The target is a histidine phosphatase family protein from Exiguobacterium, or possibly one domain of it. Its site combines loops rich in charged side chains with helices bearing aromatic and aliphatic ones.

Target sequence: MTTIYFVRHAESPKTDLSERTRGLTDAGQMAAARVSRFLTTEKIDFFYSSPYQRSLLTIEGAARSLGQAIRIDENLRECVFSGQNQTMPQTDVYPLVRQMFADHTFSHDGSETFRSCQHRGIKILMAILQEHEGKRIVIGTHGMIMTAMLHHFDAMYDFYFLQQTTKPDIYKLQFKNTELVLISKHPLHLQN

The binder is a nanobody, numbered sequentially along its chain rather than by an antibody convention.

Starting sequence: QVQLQESGGGLVQPGGSLRLSCSASGSIYPFARMGWYRQALGKQRELVANIMYGGIAEYIDSVKGRFTISRDNAKNMVYLQMNSLKPEDTAVYFCNAKPFDFDGSDDDDEYWGQGTQVTVSS

Co-folded model of the target and the binder:
Amino acid sequence: MTTIYFVRHAESPKTDLSERTRGLTDAGQMAAARVSRFLTTEKIDFFYSSPYQRSLLTIEGAARSLGQAIRIDENLRECVFSGQNQTMPQTDVYPLVRQMFADHTFSHDGSETFRSCQHRGIKILMAILQEHEGKRIVIGTHGMIMTAMLHHFDAMYDFYFLQQTTKPDIYKLQFKNTELVLISKHPLHLQN
Amino acid sequence: QVQLQESGGGLVQPGGSLRLSCSASGSIYPFARMGWYRQALGKQRELVANIMYGGIAEYIDSVKGRFTISRDNAKNMVYLQMNSLKPEDTAVYFCNAKPFDFDGSDDDDEYWGQGTQVTVSS
């Protein structure tokens, strides 16, 4: 049995900083501390993360407390919503994301497709499962790509599921080889 | 343009009940989080309760067991049932809504209503 903890990053500000470099809000830092308190009790063997600062910061406390490095992989970065990797108004993002779940080959204004995002996420997940059989691994990532990876195993993980997730959020997955056997959500206290 | 409208405030005796409602217009999409804040005369605005899209709710300690927050995602409505009201609950109550924060959004805006007065007085 290999155990994967998917960790969606904590709350991040929408400043003029790029997607890659924006950090956490004060509330996000407090929530990251709660993530660290949980993960330090779970006997984590390896840490992987998106290269995006908000993902690194969310799991950094746990990794440091356990004396472990975080392995960075570009395939764990968030789904690309714009060809120039720029943010957009919420009134534009919501229907875009809904459409990407409705049609996995849909792309608008140079966005990634759901299929492309799912494929790169599953590629790194399968590599981790093959390398670390029987280990306990934290994977720091983002809402859309986490949902796309889960969708690979069960179509119930869809746009409705994404809407129910929070920042941060933790899902514990148990694998027999590459087969998902069990998934559970770790309850975190509600955070604004 | 999103606009939040509170209703249901008023004057009530201690031990009484009120139900606040808030409707959001100008958005056909649901919000990730909706909530209620209150501001008593001469004090800072404080959180009362939040509720996530999926129904998970949070309350400040002073209202736990007396207040219940709920939402109707289809109607973009949030409600606050206030029971066993005390004079210290007297305040202007504000509705708050935060959009879904998909990582592609550049919008950090929270939306606020104009407030509704709740007065608990014998």
């Amino acid at each position: 049995m290999t155990t994967i903890y998917f960790v969606r990053h904590a709350e991040s500000p929408k400043t003029d900083l790029s997607e890659r470099t924006r950090g956490l809000t004060d509330a996000g830092q407090m929530a990251a501390a709660r993530v660290s308190r949980f993960l330090t009790t779970e006997k984590i063997d390896f840490f992987y993360s998106s290269p995006y600062q908000r993902s690194l910061l969310t799991i950094e406390g746990a990794a440091r407390s356990l004396g472990q490095a975080i392995r960075i992989d570009e395939n764990l970065r968030e789904c690309v919503f714009s060809g120039q990797n720029q943010t957009m108004p919420q009134t534009d993002v919501y229907p875009l994301v809904r459409q990407m779940f409705a049609d996995h080959t849909f792309s608008h204004d140079g966005s990634e497709t759901f299929r492309s995002c799912q494929h790169r996420g599953i590629k790194i997940l399968m590599a981790i499962l093959q390398e670390h059989e029987g280990k306990r691994i934290v994977i720091g990532t983002h809402g859309m790509i986490m949902t796309a990876m889960l969708h690979h195993f069960d179509a119930m993980y869809d746009f409705y599921f994404l809407q129910q997730t929070t920042k941060p959020d933790i899902y514990k997955l148990q694998f027999k080889n590459t087969e998902l056997v069990l998934i559970s959500k770790h309850p975190l206290h509600l955070q604004n | 343009q999103v606009q939040l409208q509170e209703s249901g405030g008023g004057l009530v005796q201690p031990g009484g009940s009120l139900r606040l409602s808030c409707s959001a217009s100008g958005s056909i999409y649901p919000f990730a989080r909706m909530g209620w804040y209150r501001q008593a005369l001469g004090k800072q605005r404080e959180l009362v309760a939040n509720i996530m899209y999926g129904g998970i709710a949070e309350y400040i300690d002073s209202v736990k067991g007396r207040f219940t927050i709920s939402r109707d995602n289809a109607k973009n409505m949030v409600y606050l049932q206030m029971n066993s009201l005390k004079p210290e609950d007297t305040a202007v109550y504000f509705c708050n809504a935060k959009p879904f924060d998909f990582d592609g959004s550049d919008d950090d805006d929270e939306y606020w209503g104009q407030g509704t007065q709740v007065t608990v007085s014998s």

All structures and binding effects here are computed, not measured, and may be mistaken.

At the outset, the nanobody's CDR3 makes most of the contacts. Its Phe100 and Phe102 lie against the target helix carrying Tyr94, while its Asp101 and Asp103 pair with basic target side chains. Tyr29 in CDR1 and Tyr53 in CDR2 add further packing. Each round applies substitutions to the running best and is judged against it.

Round 1 makes Y53F in CDR2, which is predicted to be helpful. The phenylalanine keeps the tyrosine's packing against target Tyr160 and Gln163 and also reaches Gln164. The hydroxyl had no hydrogen bond to the target, so removing it plausibly lets the ring settle at little cost. Elsewhere, binder Asp103 gains a salt bridge to target Arg22. This design becomes the running best.

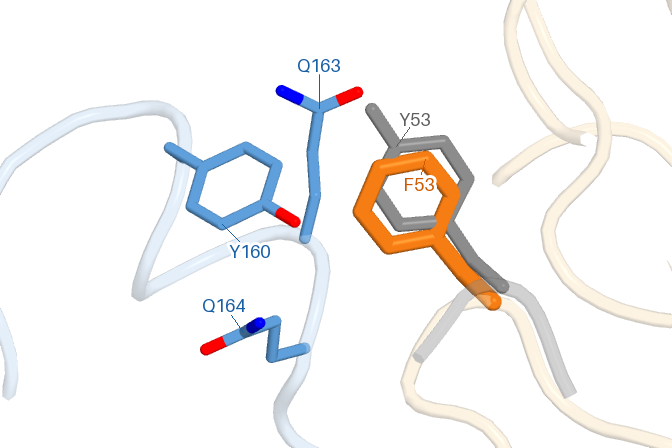
Y53F is shown with the old side chain in gray, the new one in orange, and target Tyr160, Gln163 and Gln164 in blue. Only one of the repeated predictions is pictured each time, with dashes for its possible hydrogen bonds; the discussion ignores those that don't recur across predictions.

Round 2 tries F100Y in CDR3, and it is expected to hurt badly. The phenylalanine rests on target Tyr94 and Gln163. The tyrosine keeps Gln163 and makes a backbone hydrogen bond to target Gln90, but loses Tyr94. This suggests a close-fitting spot where an added hydroxyl disturbs the aromatic packing. Phe100 stays.

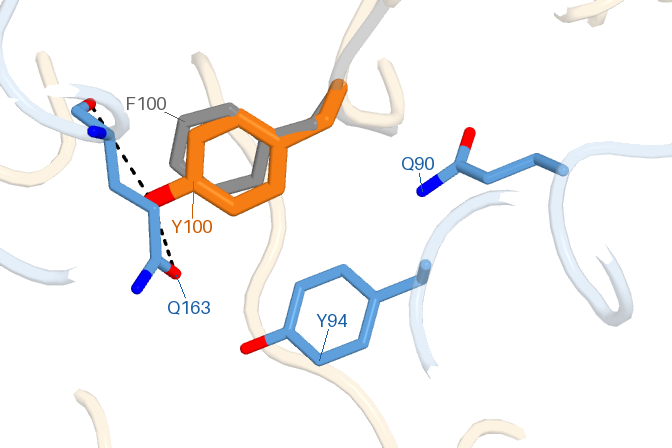
F100Y appears beside target Gln90, Tyr94 and Gln163.

In round 3, E58V/F100L/D101T/D103N is predicted to be very harmful, and no reliable pose emerges. Binder Glu58 only grazed the target, but leucine gives up the ring at position 100. Neutralizing both aspartates also removes the charges that paired Asp101 with target Lys14 and Lys167, and Asp103 with target Arg22, Arg54 and Lys167. Any of these losses could contribute, and the set is discarded.

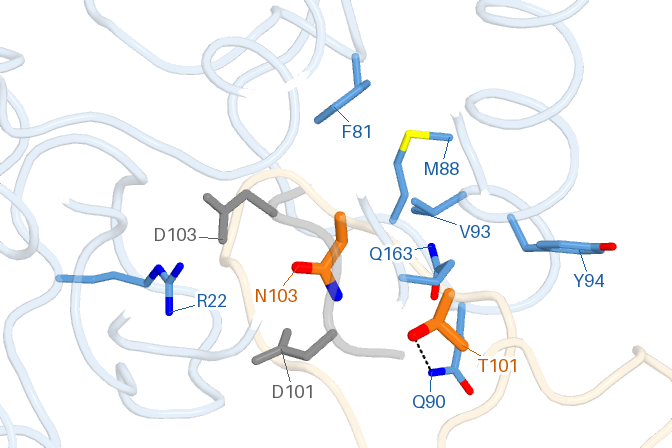
D103N and D101T are drawn with target residues including Arg22, Phe81 and Tyr94.

Y29G/D106W, in round 4, is expected to hurt severely, leaving the binder's placement uncertain. Glycine has no side chain to replace Tyr29's packing on target Tyr94 and Pro95. Tryptophan puts a bulky ring where Asp106 hydrogen-bonded to target Thr87 and the backbone of Met88. Their effects cannot be separated, and neither is kept.

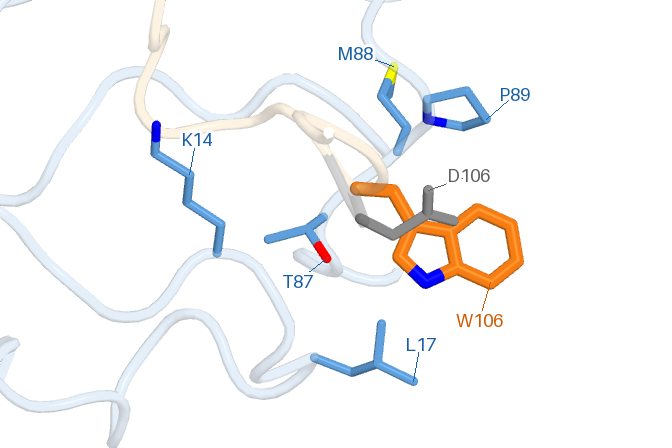
D106W is shown near target Lys14, Thr87 and Met88.

Round 5 combines M52R/E58D/F102Y/D108L and is predicted to do great harm. With no dependable pose, only the old contacts offer clues. Binder Met52 lay against target Thr166, and Asp108 against target Lys14. Phe102 nestled among target Val93, Tyr94, Val97, Phe159 and Leu162, a largely nonpolar pocket where a hydroxyl might lack a partner. The running best is unchanged.

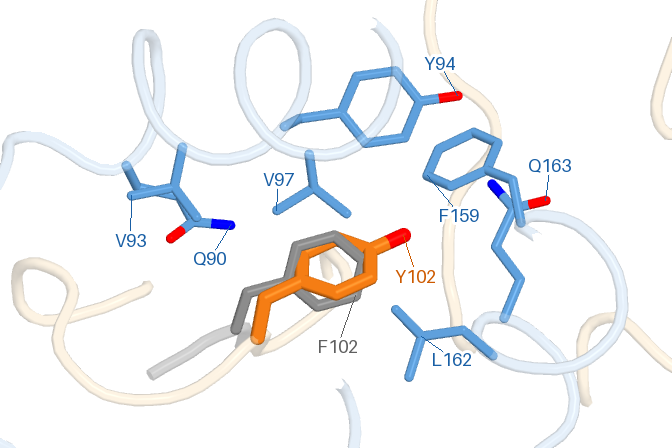
F102Y is pictured with target Val93, Tyr94, Val97, Phe159 and Leu162.

For round 6, Y29T/F53W/S105L/D108I is expected to hurt greatly, and the complex cannot be modelled with confidence. The set removes the binder ring on target Tyr94 and Pro95 and enlarges the one on target Tyr160. It also puts branched hydrocarbons where small polar residues touched target Gln90 and Lys14. No single cause can be identified, and all are dropped.

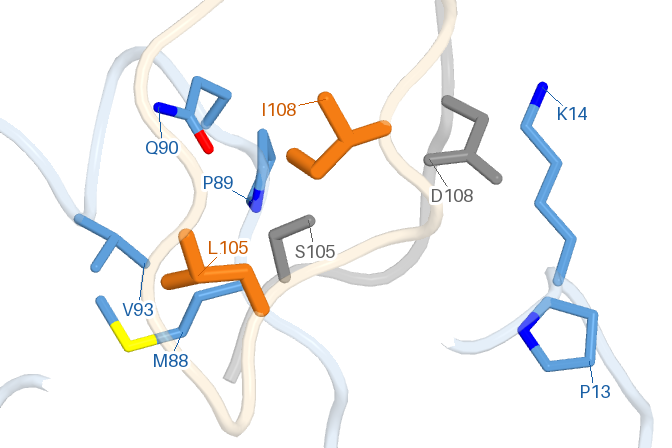
S105L and D108I are shown near target Lys14, Pro89 and Gln90.

Round 7 introduces R33A/F53L/F100W/D109G, predicted to be highly harmful. Binder Arg33 and Asp109 had only marginal contacts, so suspicion falls on the phenylalanines: one loses its aromatic face beside target Tyr160, and the other grows beside target Tyr94. Without a trustworthy pose this remains an inference. The running best stands.

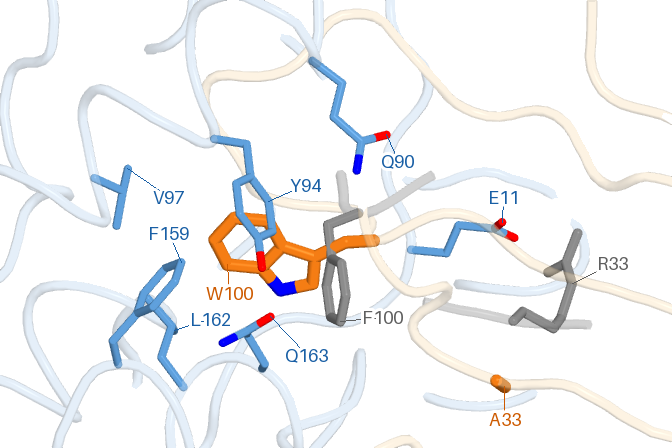
F100W and R33A appear with target residues including Glu11, Tyr94 and Gln163.

The pair P99G/F102S, in round 8, is expected to hurt heavily and yields no settled pose. Binder Pro99 packed against target Gln90, and glycine probably loosens the loop. Serine is too small and polar to fill the pocket around target Val97, Phe159 and Leu162 as Phe102 did. The pair is set aside.

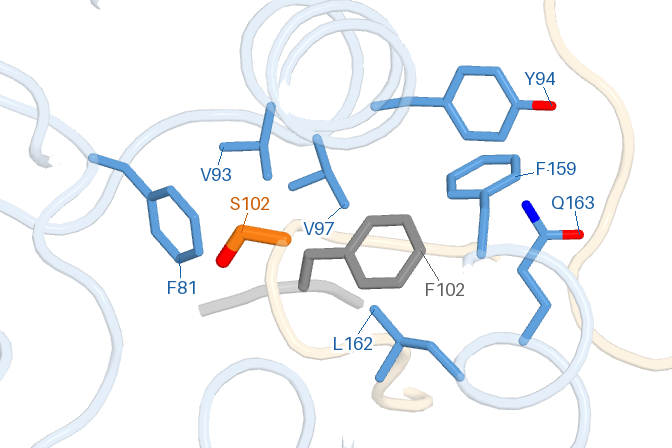
F102S is drawn among target Val93, Val97, Phe159 and Leu162.

Round 9 makes D106P/D107T in CDR3, which is expected to help. The aspartates' hydrogen bonds to target Thr87, Met88 and Gln90 disappear. Pro106 only brushes target Lys14, to which Thr107 makes a backbone hydrogen bond. Meanwhile, binder Asp103 gains a salt bridge to target Arg8, packing on His9 and a backbone hydrogen bond to Arg22, although binder Asp101 loses its salt bridge to Lys14. The reshaped, less acidic loop may seat Asp103 better. Both substitutions enter the running best.

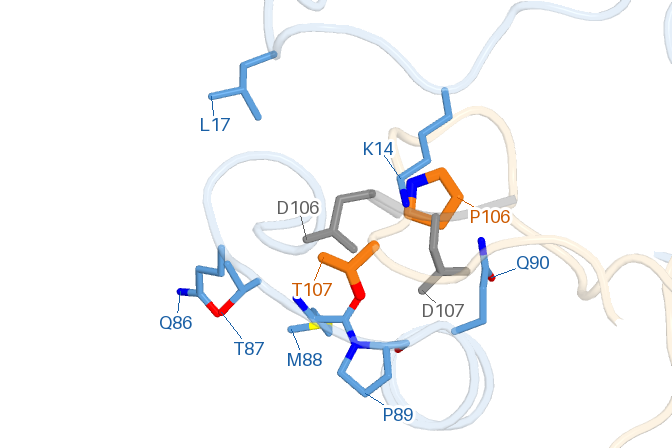
D106P and D107T are shown with target Lys14, Thr87, Met88 and Gln90.

In round 10, D101S/D103R/G104I/D108E is predicted to be severely harmful, with no convincing pose. Serine cannot replace binder Asp101's salt bridge to target Lys167. Arginine reverses the charge where Asp103 paired with target Arg8 and Lys167, making repulsion a likely contributor. Binder Gly104 and Asp108 had made little contact. None of these substitutions is retained.

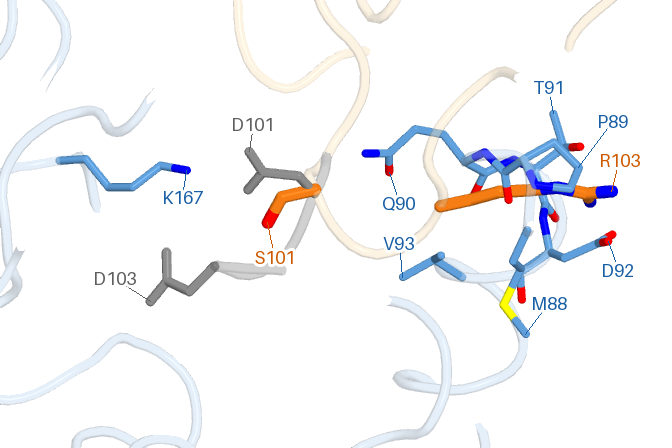
D103R and D101S, laid onto the earlier design's pose, appear with target Gln90, Val93 and Lys167.

Round 11 tests Y59F/D108S, predicted to be harmless but no improvement. Neither ring at binder position 59 touches the target steadily, and serine at 108 skims target Lys14 just as aspartate did. Both positions seem peripheral in this pose, and the running best is kept.

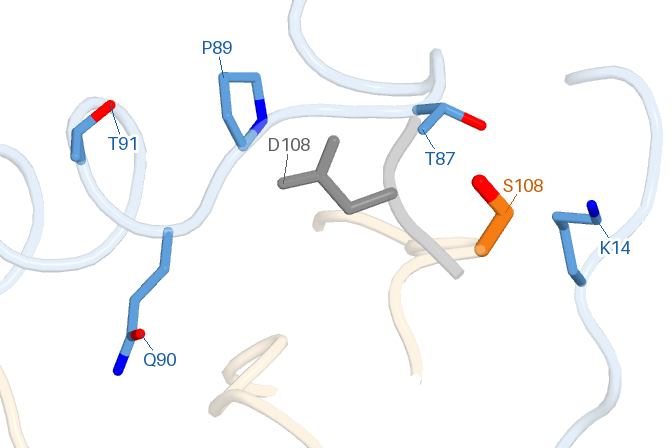
D108S is pictured near target Lys14, Pro89 and Gln90.

F102W/D103N, in round 12, is expected to hurt sharply and leaves the pose unresolved. Tryptophan may be too large for the pocket at target Val97 and Leu162. Asparagine preserves the approximate shape of binder Asp103 but cannot form its salt bridges to target Arg8 and Lys167. Either change could be responsible, so the original residues remain.

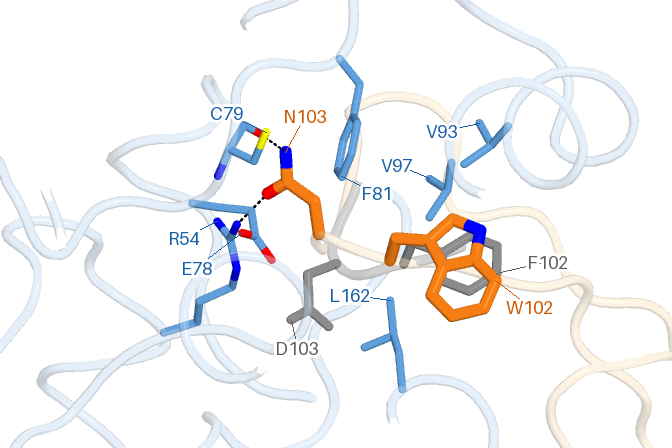
F102W and D103N are shown with target Arg54, Glu78, Val97 and Leu162.

Round 13 brings R33P/F53Y/S105N/P106L, predicted to be strongly harmful, and no credible complex forms. Proline removes the salt bridge that binder Arg33 now makes to target Glu11 and may distort CDR1, while F53Y undoes the gain of round 1. The old contacts at binder positions 105 and 106 are too faint to explain much. The set is rejected.

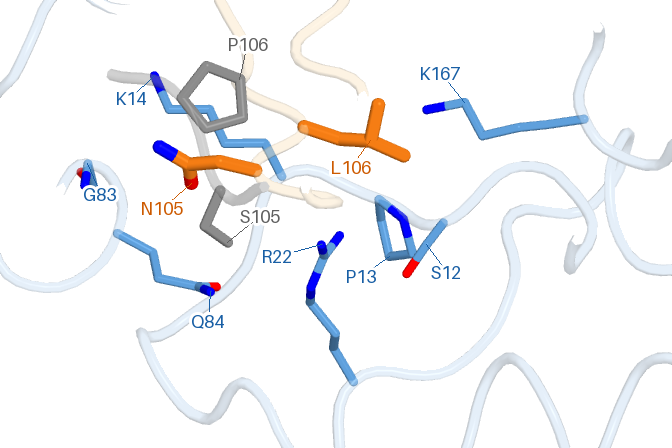
S105N and P106L, laid onto the earlier design's pose, are drawn near target Pro13, Lys14 and Arg22.

In round 14, P106Y alone is expected to make little difference. The tyrosine packs against target Gln90, whereas the proline merely brushed target Lys14. The position evidently has room for a ring, but the added contact brings no clear predicted benefit. Pro106 stays.

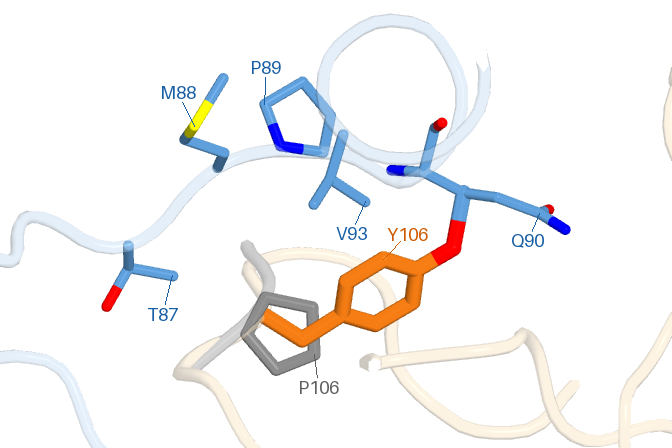
P106Y is shown beside target Pro89, Gln90 and Val93.

Round 15 makes P99K/G104Q/S105F/P106V, which is predicted to be helpful. The pose shifts, and binder Lys99 trades the proline's packing on target Gln90 for a hydrogen bond to the backbone of target Thr91. The other positions, previously almost out of contact, now engage the target: Gln104 lies on Phe81 and Val93, Val106 on Thr91 and Val93, and Phe105 on Lys14, Thr15, Thr87 and Pro89. Binder Phe105 and Thr107 both form backbone-to-backbone hydrogen bonds with target Gln90. The broader fit plausibly outweighs the loss of binder Arg33's salt bridge, though credit belongs to the set as a whole. It becomes the running best.

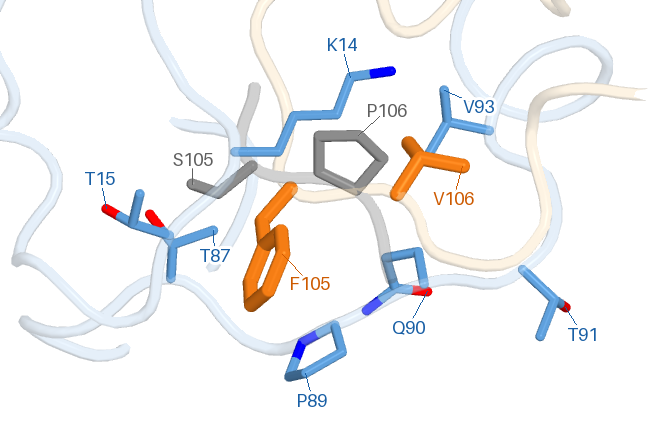
S105F and P106V appear with target Lys14, Thr87, Pro89, Gln90, Thr91 and Val93.

The best design overall carries Y53F/P99K/G104Q/S105F/D106V/D107T. It is predicted to bind far better than the starting nanobody, with a confidently modelled interface.

Final sequence: QVQLQESGGGLVQPGGSLRLSCSASGSIYPFARMGWYRQALGKQRELVANIMFGGIAEYIDSVKGRFTISRDNAKNMVYLQMNSLKPEDTAVYFCNAKKFDFDQFVTDDEYWGQGTQVTVSS

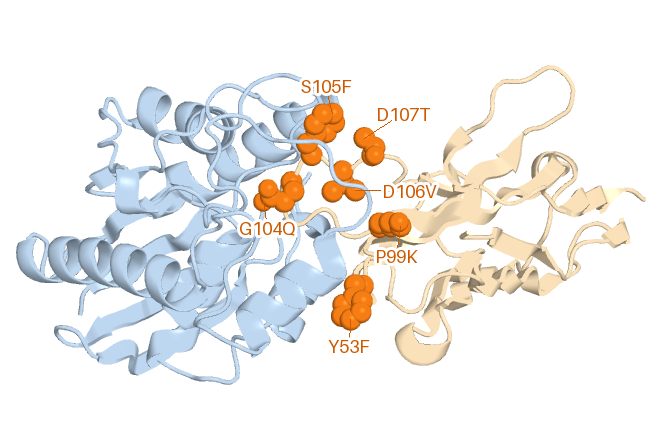
The final complex shows the target in pale blue, the binder in pale orange, and side chains that differ from the start as orange spheres.

Against this target, the predictions favor aromatic packing on the helices beside acidic residues facing the basic cluster. Phenylalanine is preferred over tyrosine at binder position 53, against target Tyr160, and at 100, against target Tyr94. Binder Phe102 fills the nonpolar pocket, Tyr29 covers target Tyr94 and Pro95, and Asp101 and Asp103 pair with target Lys14, Lys167 and Arg8. These last binder residues were changed only in combinations, so their individual importance is inferred.

Binder positions 104 to 107 offer more freedom, and the favored version uses uncharged side chains that pack around the target's Thr87 to Val93 stretch while the backbone hydrogen-bonds to Gln90. The predictions argue against adding a hydroxyl at position 100, and against sets that strip the ring from 29, alter the ring at 102, or remove the negative charges at 101 and 103.